# An antibody Fv against a molybdopterin synthase sulfur carrier subunit

This site on the molybdopterin synthase sulfur carrier subunit from Planctomycetota posed a problem of mixed chemistry. Exposed phenylalanines and a methionine offered nonpolar surface, but beside them lay serines, an asparagine and a glutamate. A binder had to cover the former while replacing the hydrogen bonds that the latter made with water. All structures and binding effects described here were computed rather than measured, and may be mistaken.

Target sequence: MNCNRLSYNLSSGIRFTSRYQSAELPMAITIEVPSVLQAQCDGVDEIQLNASTVGDALHQLKSQSPDLYAAVCNEHGHLLTHINLFVNSSMLPKAAVNQHPLTDGDVITLFQIIAGG

Starting Fv: VH: EVQLVESGGGLVQPGGSLRLSCAASGFTVSDYLMHWVRQAPGKGLEWVASIYPSDGSIYYADSVKGRFTISADTSKNTAYLQMNSLRAEDTAVYYCARIDLLSGRDGALDYWGQGTLVTVSS VL: DIQMTQSPSSLSASVGDRVTITCRASQSIGNSLAWYQQKPGKAPKLLIYSASSLQSGVPSRFSGSRSGTDFTLTISSLQPEDFATYYCQQLRVVDGITVTFGQGTKVEIK

Predicted starting complex, target first:
């Protein structure tokens, strides 16, 4: 999937054409799938993607692994309340997830909160 | 100023028990991932256990599972390590340290206590 | 489980030398790599976080870099206070939290 083809088609009433095109290049990144969510992606423990932001990575996940996507995001593309998202070892505040930029080799981890003691 | 102060170390016989305390000041322990890290004499650093008091998540190294219990008392801003069934190989300086998971620093332990010595010897 | 292989285990150097220490992760960890300095009888001190970011208050002669799963700590001009043991560390979150340290590198005066 080429991320340059996804530009700005999401806004109602905005022309799809841009007076300039962003020079954003997709970054090669890995999504690590925890054991409790692997059933939603045929037992796969890793997904390789090319994405420039976490939101872009999650959007691509919607088409590649729709059952995994439904287990972690709502219909508006926001994380479910019991899902935490890490880039490398940094937990992202949920409001910051979709715009968070990615660097080549970044690892996204979807970590389900497990109440324990 | 951020401080972590460990206490409770000492000399104990094999099979014995000790409870370590990590008193925190300058921050709220419930906002951080709290860790115990140990160092045997002349050896490297070994992670022991972690607790995230915000949601109660607890994690252990395989070497201590079933024998050690990490806990926190947020009203006292203190983390604890209950060590049972102690063995000679548990002899180490035990450090308390923290990680701010929200800082964007990717699991770095930004503050450490001074350590407390545990000696397991007959 | 991730193995962190640190090398060398020790080295001898003189004041003013450029020193490099490497740490290799057994699988991808992104930038989840920190470097610590420890002097005898003291707690470790954070030098570098996120592979290459300098912790506040750490001299600029310290730097970190990443190439894939290979990480390097560099001291550009060794000072007398830099004789210490250095550790790399990662934290991984997948099916819980695990923390792994490298074996350490002792930097001694030549």
């Amino acid at each position: 999937m080429n991320c340059n083809r996804l530009s700005y088609n999401l806004s109602s009433g905005i022309r799809f054409t841009s007076r300039y095109q962003s020079a954003e290049l997709p970054m090669a990144i890995t999504i690590e799938v925890p054991s409790v969510l692997q059933a939603q992606c045929d037992g796969v423990d890793e997904i390789q993607l090319n994405a420039s932001t976490v939101g872009d990575a999650l959007h691509q996940l919607k088409s590649q692994s729709p059952d995994l996507y439904a287990a972690v995001c709502n219909e508006h593309g926001h994380l479910l309340t019991h899902i935490n998202l890490f880039v490398n070892s940094s937990m992202l505040p949920k409001a910051a997830v979709n715009q968070h930029p990615l660097t080549d080799g970044d690892v996204i981890t979807l970590f389900q909160i497990i109440a324990g003691g | 100023e951020v401080q972590l102060v460990e206490s409770g170390g000492g000399l104990v016989q094999p099979g014995g028990s000790l409870r370590l305390s990590c008193a925190a000041s300058g921050f709220t322990v419930s906002d951080y991932l709290m860790h115990w890290v140990r160092q045997a004499p002349g050896k490297g650093l070994e992670w022991v256990a972690s607790i995230y008091p915000s949601d109660g998540s607890i994690y252990y190294a395989d070497s201590v599972k079933g024998r050690f219990t990490i806990s926190a008392d947020t009203s006292k801003n203190t983390a604890y390590l209950q060590m049972n069934s102690l063995r000679a190989e548990d002899t180490a300086v035990y450090y308390c340290a923290r990680i701010d998971l929200l800082s964007g620093r990717d699991g770095a332990l930004d503050y450490w206590g001074q350590g407390t010595l545990v000696t397991v010897s007959s | 489980d991730i193995q962190m292989t640190q090398s060398p285990s020790s080295l001898s150097a003189s004041v003013g030398d450029r020193v490099t220490i490497t740490c290799r992760a057994s699988q991808s960890i992104g930038n989840s790599l920190a470097w610590y300095q420890q002097k005898p009888g003291k707690a470790p001190k954070l030098l570098i976080y996120s592979a290459s970011s300098l912790q506040s208050g750490v001299p600029s002669r310290f730097s970190g870099s990443r190439s894939g799963t290979d990480f390097t700590l560099t001291i550009s001009s060794l000072q007398p206070e830099d004789f210490a043991t250095y550790y790399c560390q990662q934290l991984r979150v997948v099916d819980g939290i695990t923390v792994t340290f490298g074996q350490g590198t002792k930097v001694e005066i030549k």

Residues were numbered sequentially along each chain, without an antibody numbering scheme. Each trial applied substitutions to the best design so far, called the template, and was compared with it.

## CDR-H3 and the target's serine loop

Trial 1 put tyrosine in place of heavy Leu102 and asparagine in place of heavy Asp106, and predicted binding was improved. Tyr102 lay against target Met91 and Pro93, as leucine had. Asn106 kept the aspartate's hydrogen bonds to target Ser89 and Ser90 and added one from its backbone to Ser89. Heavy Asp55 and Tyr59 meanwhile loosened from target Ile113 and Phe111. A neutral amide may have suited this uncharged loop, but neither substitution was isolated. Both entered the template.

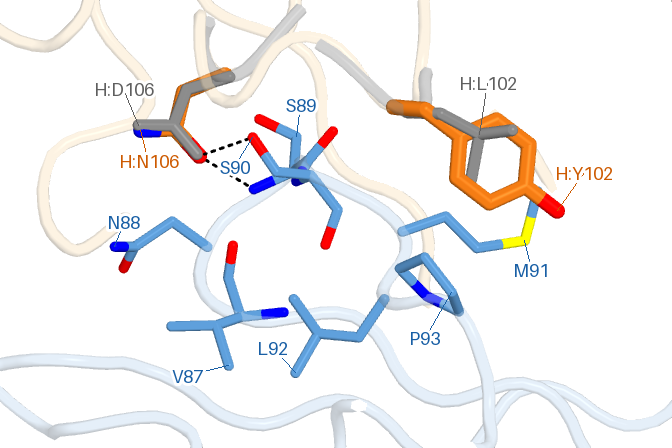
Heavy Leu102 to tyrosine and Asp106 to asparagine beside target Ser89, Ser90, Met91 and Pro93, with old side chains gray, new ones orange and target residues blue. Dashes in these pictures mark polar contacts in a single prediction; only those that persist from model to model count as bonds in the text.

Trial 2 introduced leucine in place of heavy Asp55, threonine in place of heavy Gly104, valine in place of heavy Asn106 and proline in place of heavy Gly107. It ranked far worse, and no reliable complex was predicted. Valine could not reproduce the asparagine's side-chain hydrogen bonds, and replacing the glycines, which lay close to target Ser90 and Ser89, may have constrained the loop.

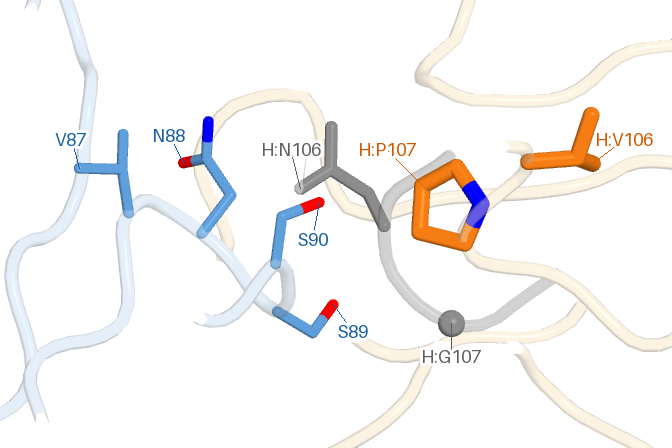
Heavy Asn106 to valine and Gly107 to proline, overlaid on the template's pose near target Asn88, Ser89 and Ser90.

In trial 3, serine in place of heavy Asn106 and leucine in place of heavy Gly107 were predicted to impair binding severely. The Fv had no dependable placement. Serine may have been too short to reach the asparagine's partners, or leucine too bulky beside target Ser89.

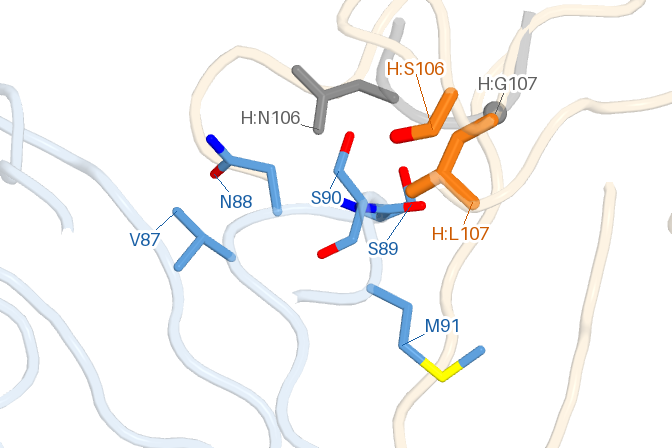
Heavy Asn106 to serine and Gly107 to leucine, overlaid on the template's pose near target Ser89 and Ser90.

Trial 4 combined tyrosine in place of heavy Asp55 with isoleucine in place of heavy Gly107, and predicted binding was greatly reduced. The original residues had only grazed target Ala115 and Ser89, respectively, yet the pose became uncertain. Because Asn106 was intact this time, suspicion fell on Gly107 as the residue replaced throughout trials 2 to 4, although the tyrosine could have contributed.

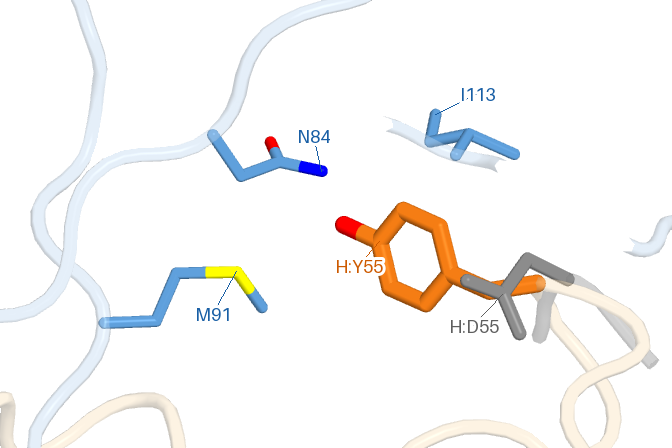
Heavy Asp55 to tyrosine, overlaid on the template's pose near target Asn84, Met91 and Ile113.

## The surface around target Phe86 and Met91

Trial 5 placed aspartate at heavy Tyr59, lysine at heavy Leu101, isoleucine at heavy Tyr102 and aspartate at light Gly96. The variant ranked much worse and could not be positioned with confidence. Leu101 and Tyr102 had covered target Met91, while Tyr59 and Gly96 had bordered target Phe111. Charges beside these nonpolar residues were probably costly to strip of water.

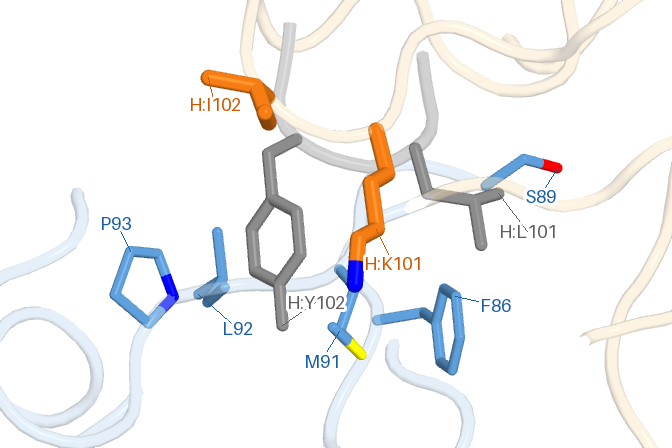
Heavy Leu101 to lysine and Tyr102 to isoleucine near target Phe86, Met91 and Pro93.

Trial 6 used arginine in place of heavy Asp55, glutamate in place of heavy Leu101, lysine in place of light Leu91 and isoleucine in place of light Val93. Predicted binding was sharply reduced, with no trustworthy pose. The leucines had rested against target Met91 and Ser89, respectively, and Val93 against target Phe86 and Thr109. Charge of either sign at heavy 101 had now accompanied a loss, consistent with a need for a nonpolar side chain.

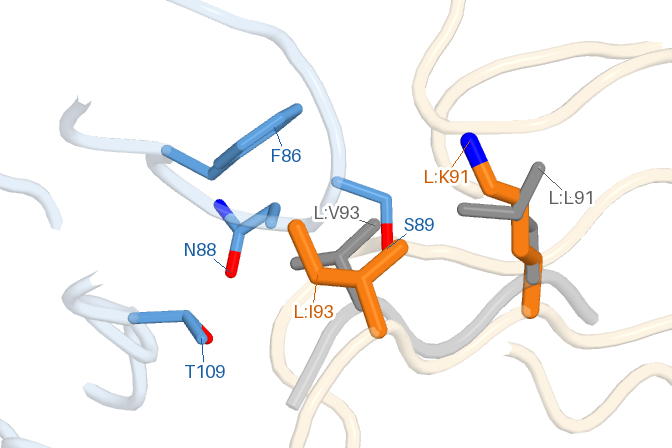
Light Leu91 to lysine and Val93 to isoleucine near target Phe86, Ser89 and Thr109.

With isoleucine in place of heavy Asp55, valine in place of heavy Tyr59, tyrosine in place of light Ser32 and isoleucine in place of light Val93, trial 7 ranked far worse. No convincing complex emerged. Light Ser32 had hydrogen-bonded to the side chain and backbone of target Ser89, at a spacing that tyrosine was unlikely to fit. Isoleucine at light 93, shared with trial 6, may also have crowded the target's strands.

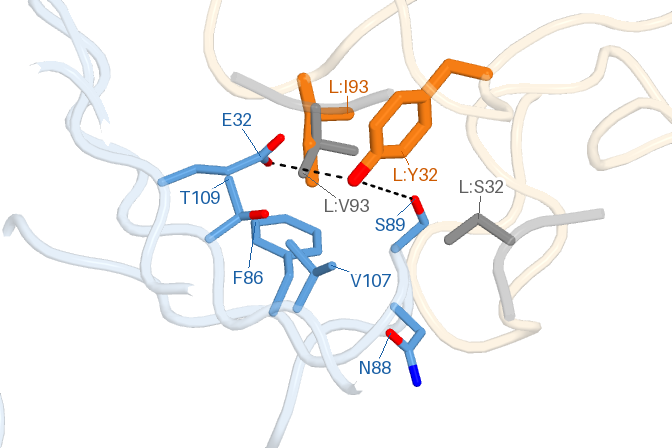
Light Ser32 to tyrosine and Val93 to isoleucine near target Phe86, Ser89 and Thr109.

Trial 8 put valine in place of heavy Ser57 and proline in place of heavy Gly104. This pair was predicted to impair binding strongly and left the pose unresolved. The old contacts explained little, since Ser57 had no persistent partner and Gly104 only brushed target Ser90. Proline may have excluded a backbone conformation that CDR-H3 needed.

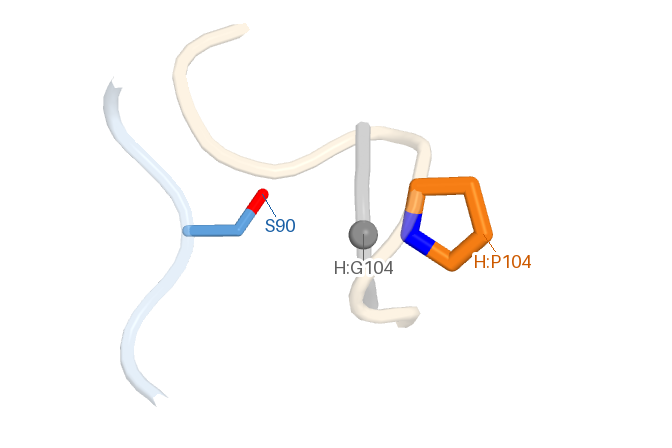
Heavy Gly104 to proline, overlaid on the template's pose beside target Ser90.

In trial 9, aspartate in place of heavy Ser57 and proline in place of heavy Leu101 greatly reduced predicted binding. Pro101 retained the backbone hydrogen bond with target Met91 but lost the leucine's side-chain packing, and Asp57 came into marginal contact with target Phe111. The hydrogen bond alone appeared insufficient, although a carboxylate near the aromatic ring may have added to the loss.

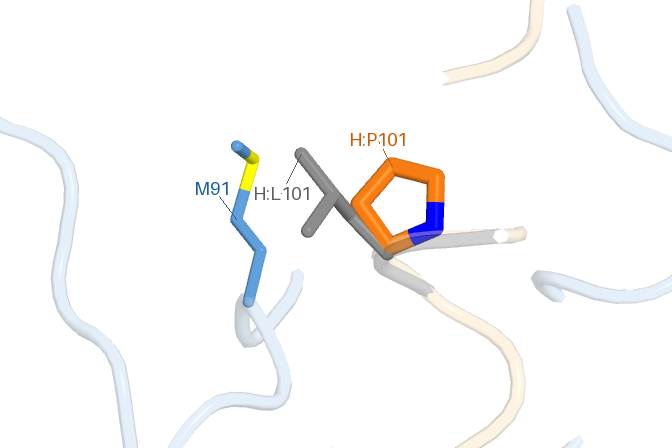
Heavy Leu101 to proline beside target Met91, with the template overlaid on the variant's pose.

## CDR-H2 and the light-chain loops

Trial 10 introduced leucine in place of heavy Asp55 and methionine in place of light Ser28, and it ranked better. Leu55 lightly contacted target Met91 and Ile113, plausibly better neighbors for a hydrocarbon than for a carboxylate. Met28 skirted target Glu32, Gly105 and Val107, as serine had, and light Ser32 lost its bond to the target Ser89 backbone. These small changes did not clearly explain the gain, but they suggested that Leu55 was not the cause of the loss in trial 2. Both substitutions were carried forward.

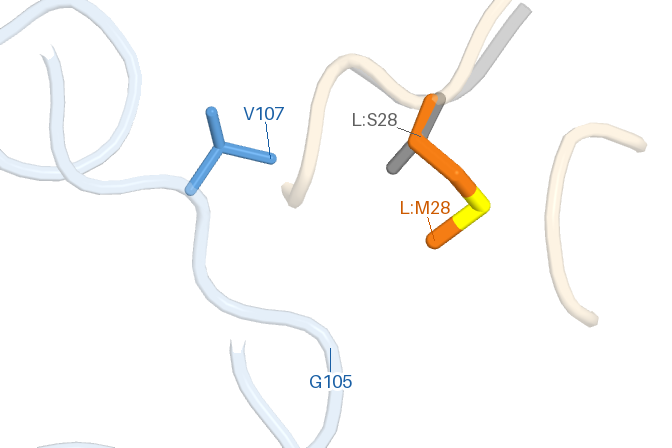
Light Ser28 to methionine near target Gly105 and Val107.

Trial 11 tested arginine in place of heavy Tyr102 and lysine in place of light Asn31. Predicted binding was essentially unchanged. Arg102 stayed against target Met91 but gave up target Leu92 and Pro93, whereas Lys31 gained hydrogen bonds to target Asn88 and Thr103. Light Met28 settled against target Gly105, and light Ser32 regained its bond to the Ser89 backbone. Gains and losses may have cancelled, and the template was retained.

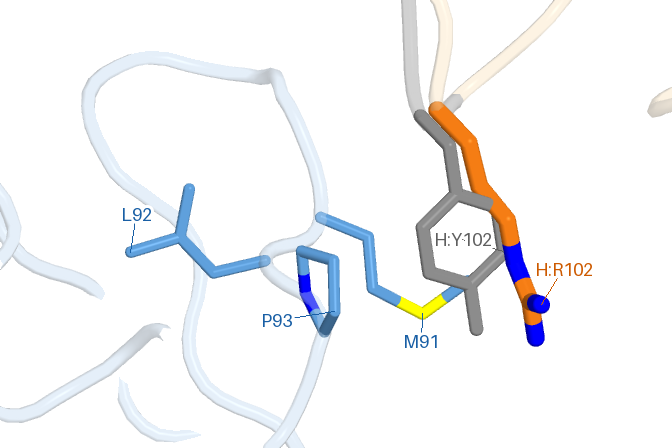
Heavy Tyr102 to arginine near target Met91, Leu92 and Pro93.

Trial 12, with threonine in place of heavy Ile58 and lysine in place of light Asp95, ranked far worse. Ile58 had met target Gly116 through packing and a backbone hydrogen bond, and Asp95 had hydrogen-bonded to the side chain and backbone of the helical target residue Ser35. Neither replacement held a lasting contact. Lysine, a long hydrogen-bond donor, was poorly suited to replace a short acceptor.

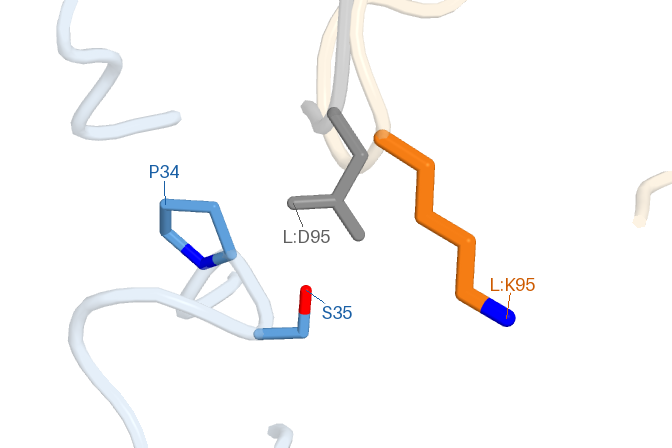
Light Asp95 to lysine near target Pro34 and Ser35.

Trial 13 combined threonine in place of heavy Ile58, leucine in place of heavy Tyr102, serine in place of light Asn31 and histidine in place of light Arg92. Predicted binding was improved, and all four substitutions joined the template. Ser31 hydrogen-bonded to target Asn88, and His92 exchanged the arginine's salt bridge with target Glu32 for a hydrogen bond and close packing. Light Gln27 also bonded to Glu32, and light Leu91 took up a backbone bond to target Ser89 as heavy Asn106 and Gly107 released that residue.

On the heavy chain, Leu102 covered only target Met91, and Thr58 again lost target Gly116. The gain therefore seemed to lie in the light chain, although no single substitution could be credited. Tolerance of Thr58 here pointed to Lys95 as the main liability in trial 12.

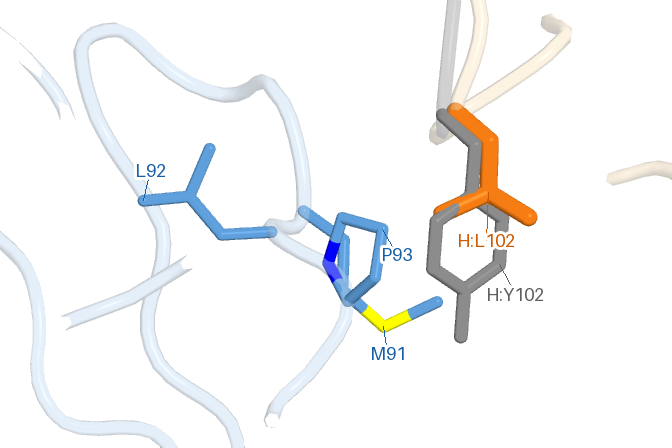
Heavy Tyr102 to leucine near target Met91, Leu92 and Pro93.

## Polar contacts at target Ser90 and Ser35

In trial 14, aspartate in place of heavy Asn106 and serine in place of light Met28 left predicted binding about the same. Asp106 reproduced the packing against target Asn88 and the hydrogen bonds to target Ser90, while Ser28 lost target Gly105 and only grazed Val107. Neither the neutral amide nor the methionine seemed essential in this setting. The template kept both.

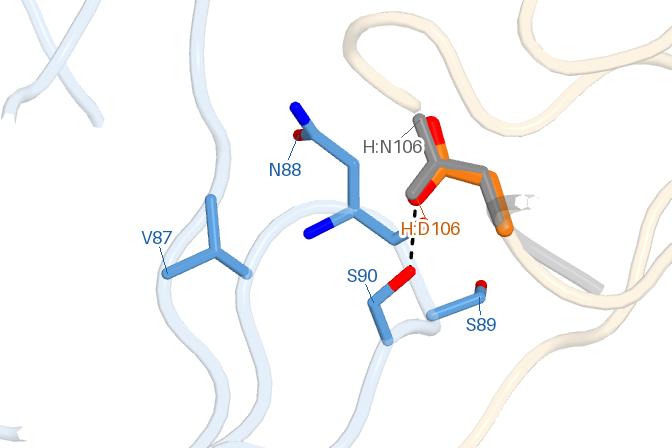
Heavy Asn106 to aspartate near target Asn88, Ser89 and Ser90.

Trial 15 put alanine in place of heavy Tyr59 and glutamine in place of heavy Asn106. It ranked much worse and yielded no reliable pose. Alanine removed the ring that had lain against target Phe111, and glutamine's extra methylene may have carried the amide past target Ser90. Either change could have been responsible.

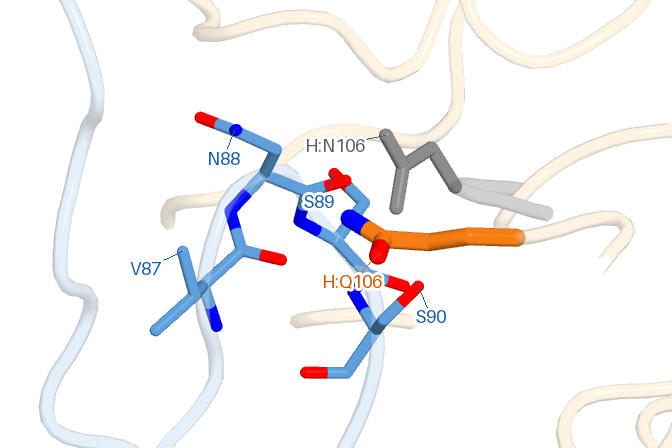
Heavy Asn106 to glutamine, overlaid on the template's pose near target Asn88 and Ser90.

Trial 16 placed isoleucine at heavy Leu55, tyrosine at heavy Gly107, leucine at light Gly30 and asparagine at light Val94. The set was predicted to impair binding severely, and the Fv's placement became uncertain. Leu55 had contacted target Ile113, and Val94 had covered target Glu32, Pro34 and Thr109, packing that a polar amide might not preserve. Gly107 had lain near target Ser89, and Gly30 near target Asn88 and Gly105 to Val107, probably with little room for large side chains.

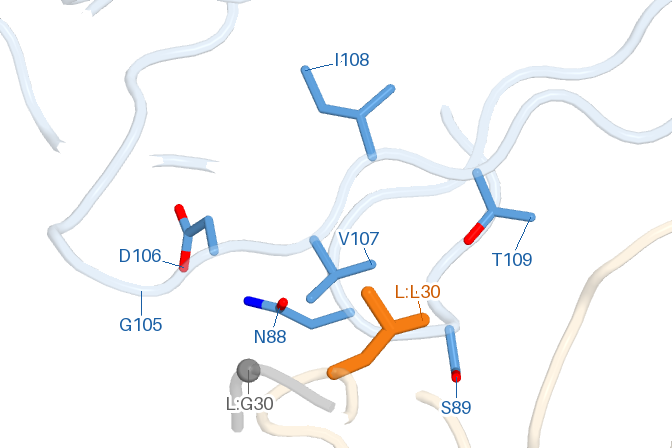
Light Gly30 to leucine, overlaid on the template's pose near target Asn88, Gly105, Asp106 and Val107.

With lysine in place of light Asp95 and leucine in place of light Ile97, trial 17 ranked far worse. Lys95 lost the aspartate's packing against target Pro34 and Ser35 and its hydrogen bonds to Ser35, while Leu97 lost a faint contact with target Phe111. Heavy Asn106 and light Ser32 gained bonds to the target Ser89 backbone, apparently without compensating. Together with trial 12, this implicated the loss of Asp95.

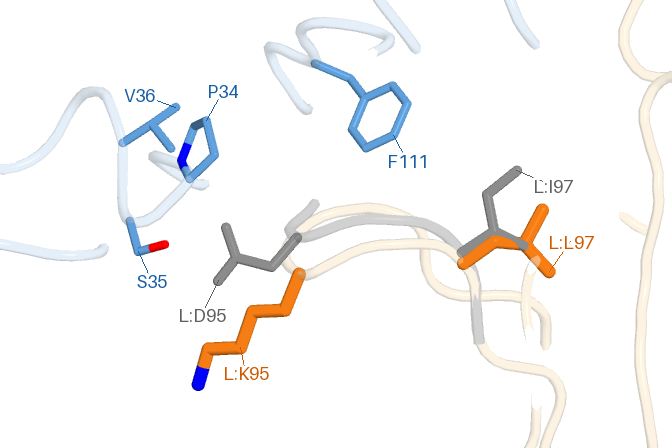
Light Asp95 to lysine and Ile97 to leucine near target Pro34, Ser35 and Phe111.

## The interface as a whole

The best design came from trial 13. It ranked far better than the starting Fv and had a confidently predicted interface. It carried heavy Leu55, Thr58 and Asn106 and light Met28, Ser31 and His92, with heavy 102 restored to leucine.

Final Fv: VH: EVQLVESGGGLVQPGGSLRLSCAASGFTVSDYLMHWVRQAPGKGLEWVASIYPSLGSTYYADSVKGRFTISADTSKNTAYLQMNSLRAEDTAVYYCARIDLLSGRNGALDYWGQGTLVTVSS VL: DIQMTQSPSSLSASVGDRVTITCRASQMIGSSLAWYQQKPGKAPKLLIYSASSLQSGVPSRFSGSRSGTDFTLTISSLQPEDFATYYCQQLHVVDGITVTFGQGTKVEIK

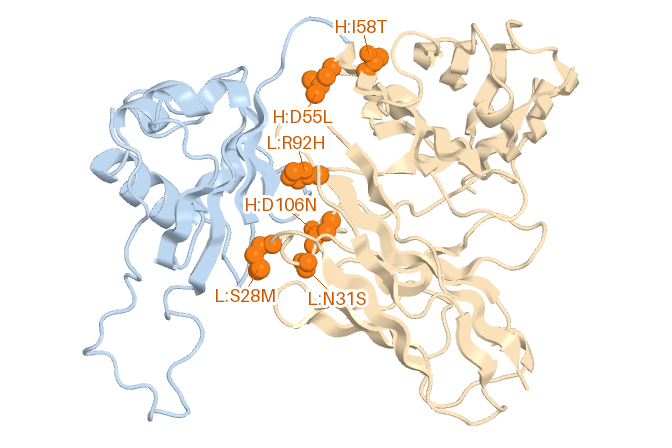
The final complex, with the target pale blue, the binder pale orange and side chains that differ from the start as orange spheres.

The predictions favored nonpolar cover over the target's hydrophobic residues: heavy Leu101 on Phe86 and Met91, heavy Tyr52 on Met91, heavy Tyr59 on Phe111 and heavy Leu55 on Ile113. Light Val93 and Val94 extended this cover over Thr109 and Pro34. Heavy 102 was more permissive, accepting leucine, tyrosine or arginine against Met91.

At the polar sites, the predictions favored compact hydrogen-bonding side chains: light Asp95 at target Ser35, asparagine or aspartate at heavy 106 for Ser90, and light Ser31 and Ser32 at Asn88 and Ser89. Light His92 and Gln27 served target Glu32 without the original salt bridge.

The predictions argued against lysine at light 95, charge or proline at heavy 101, smaller residues at heavy 59, bulk at light 32 or 93, and replacement of heavy Gly104, heavy Gly107 or light Gly30. Because substitutions were always tested in combination, these preferences remained inferences, best supported where they recurred.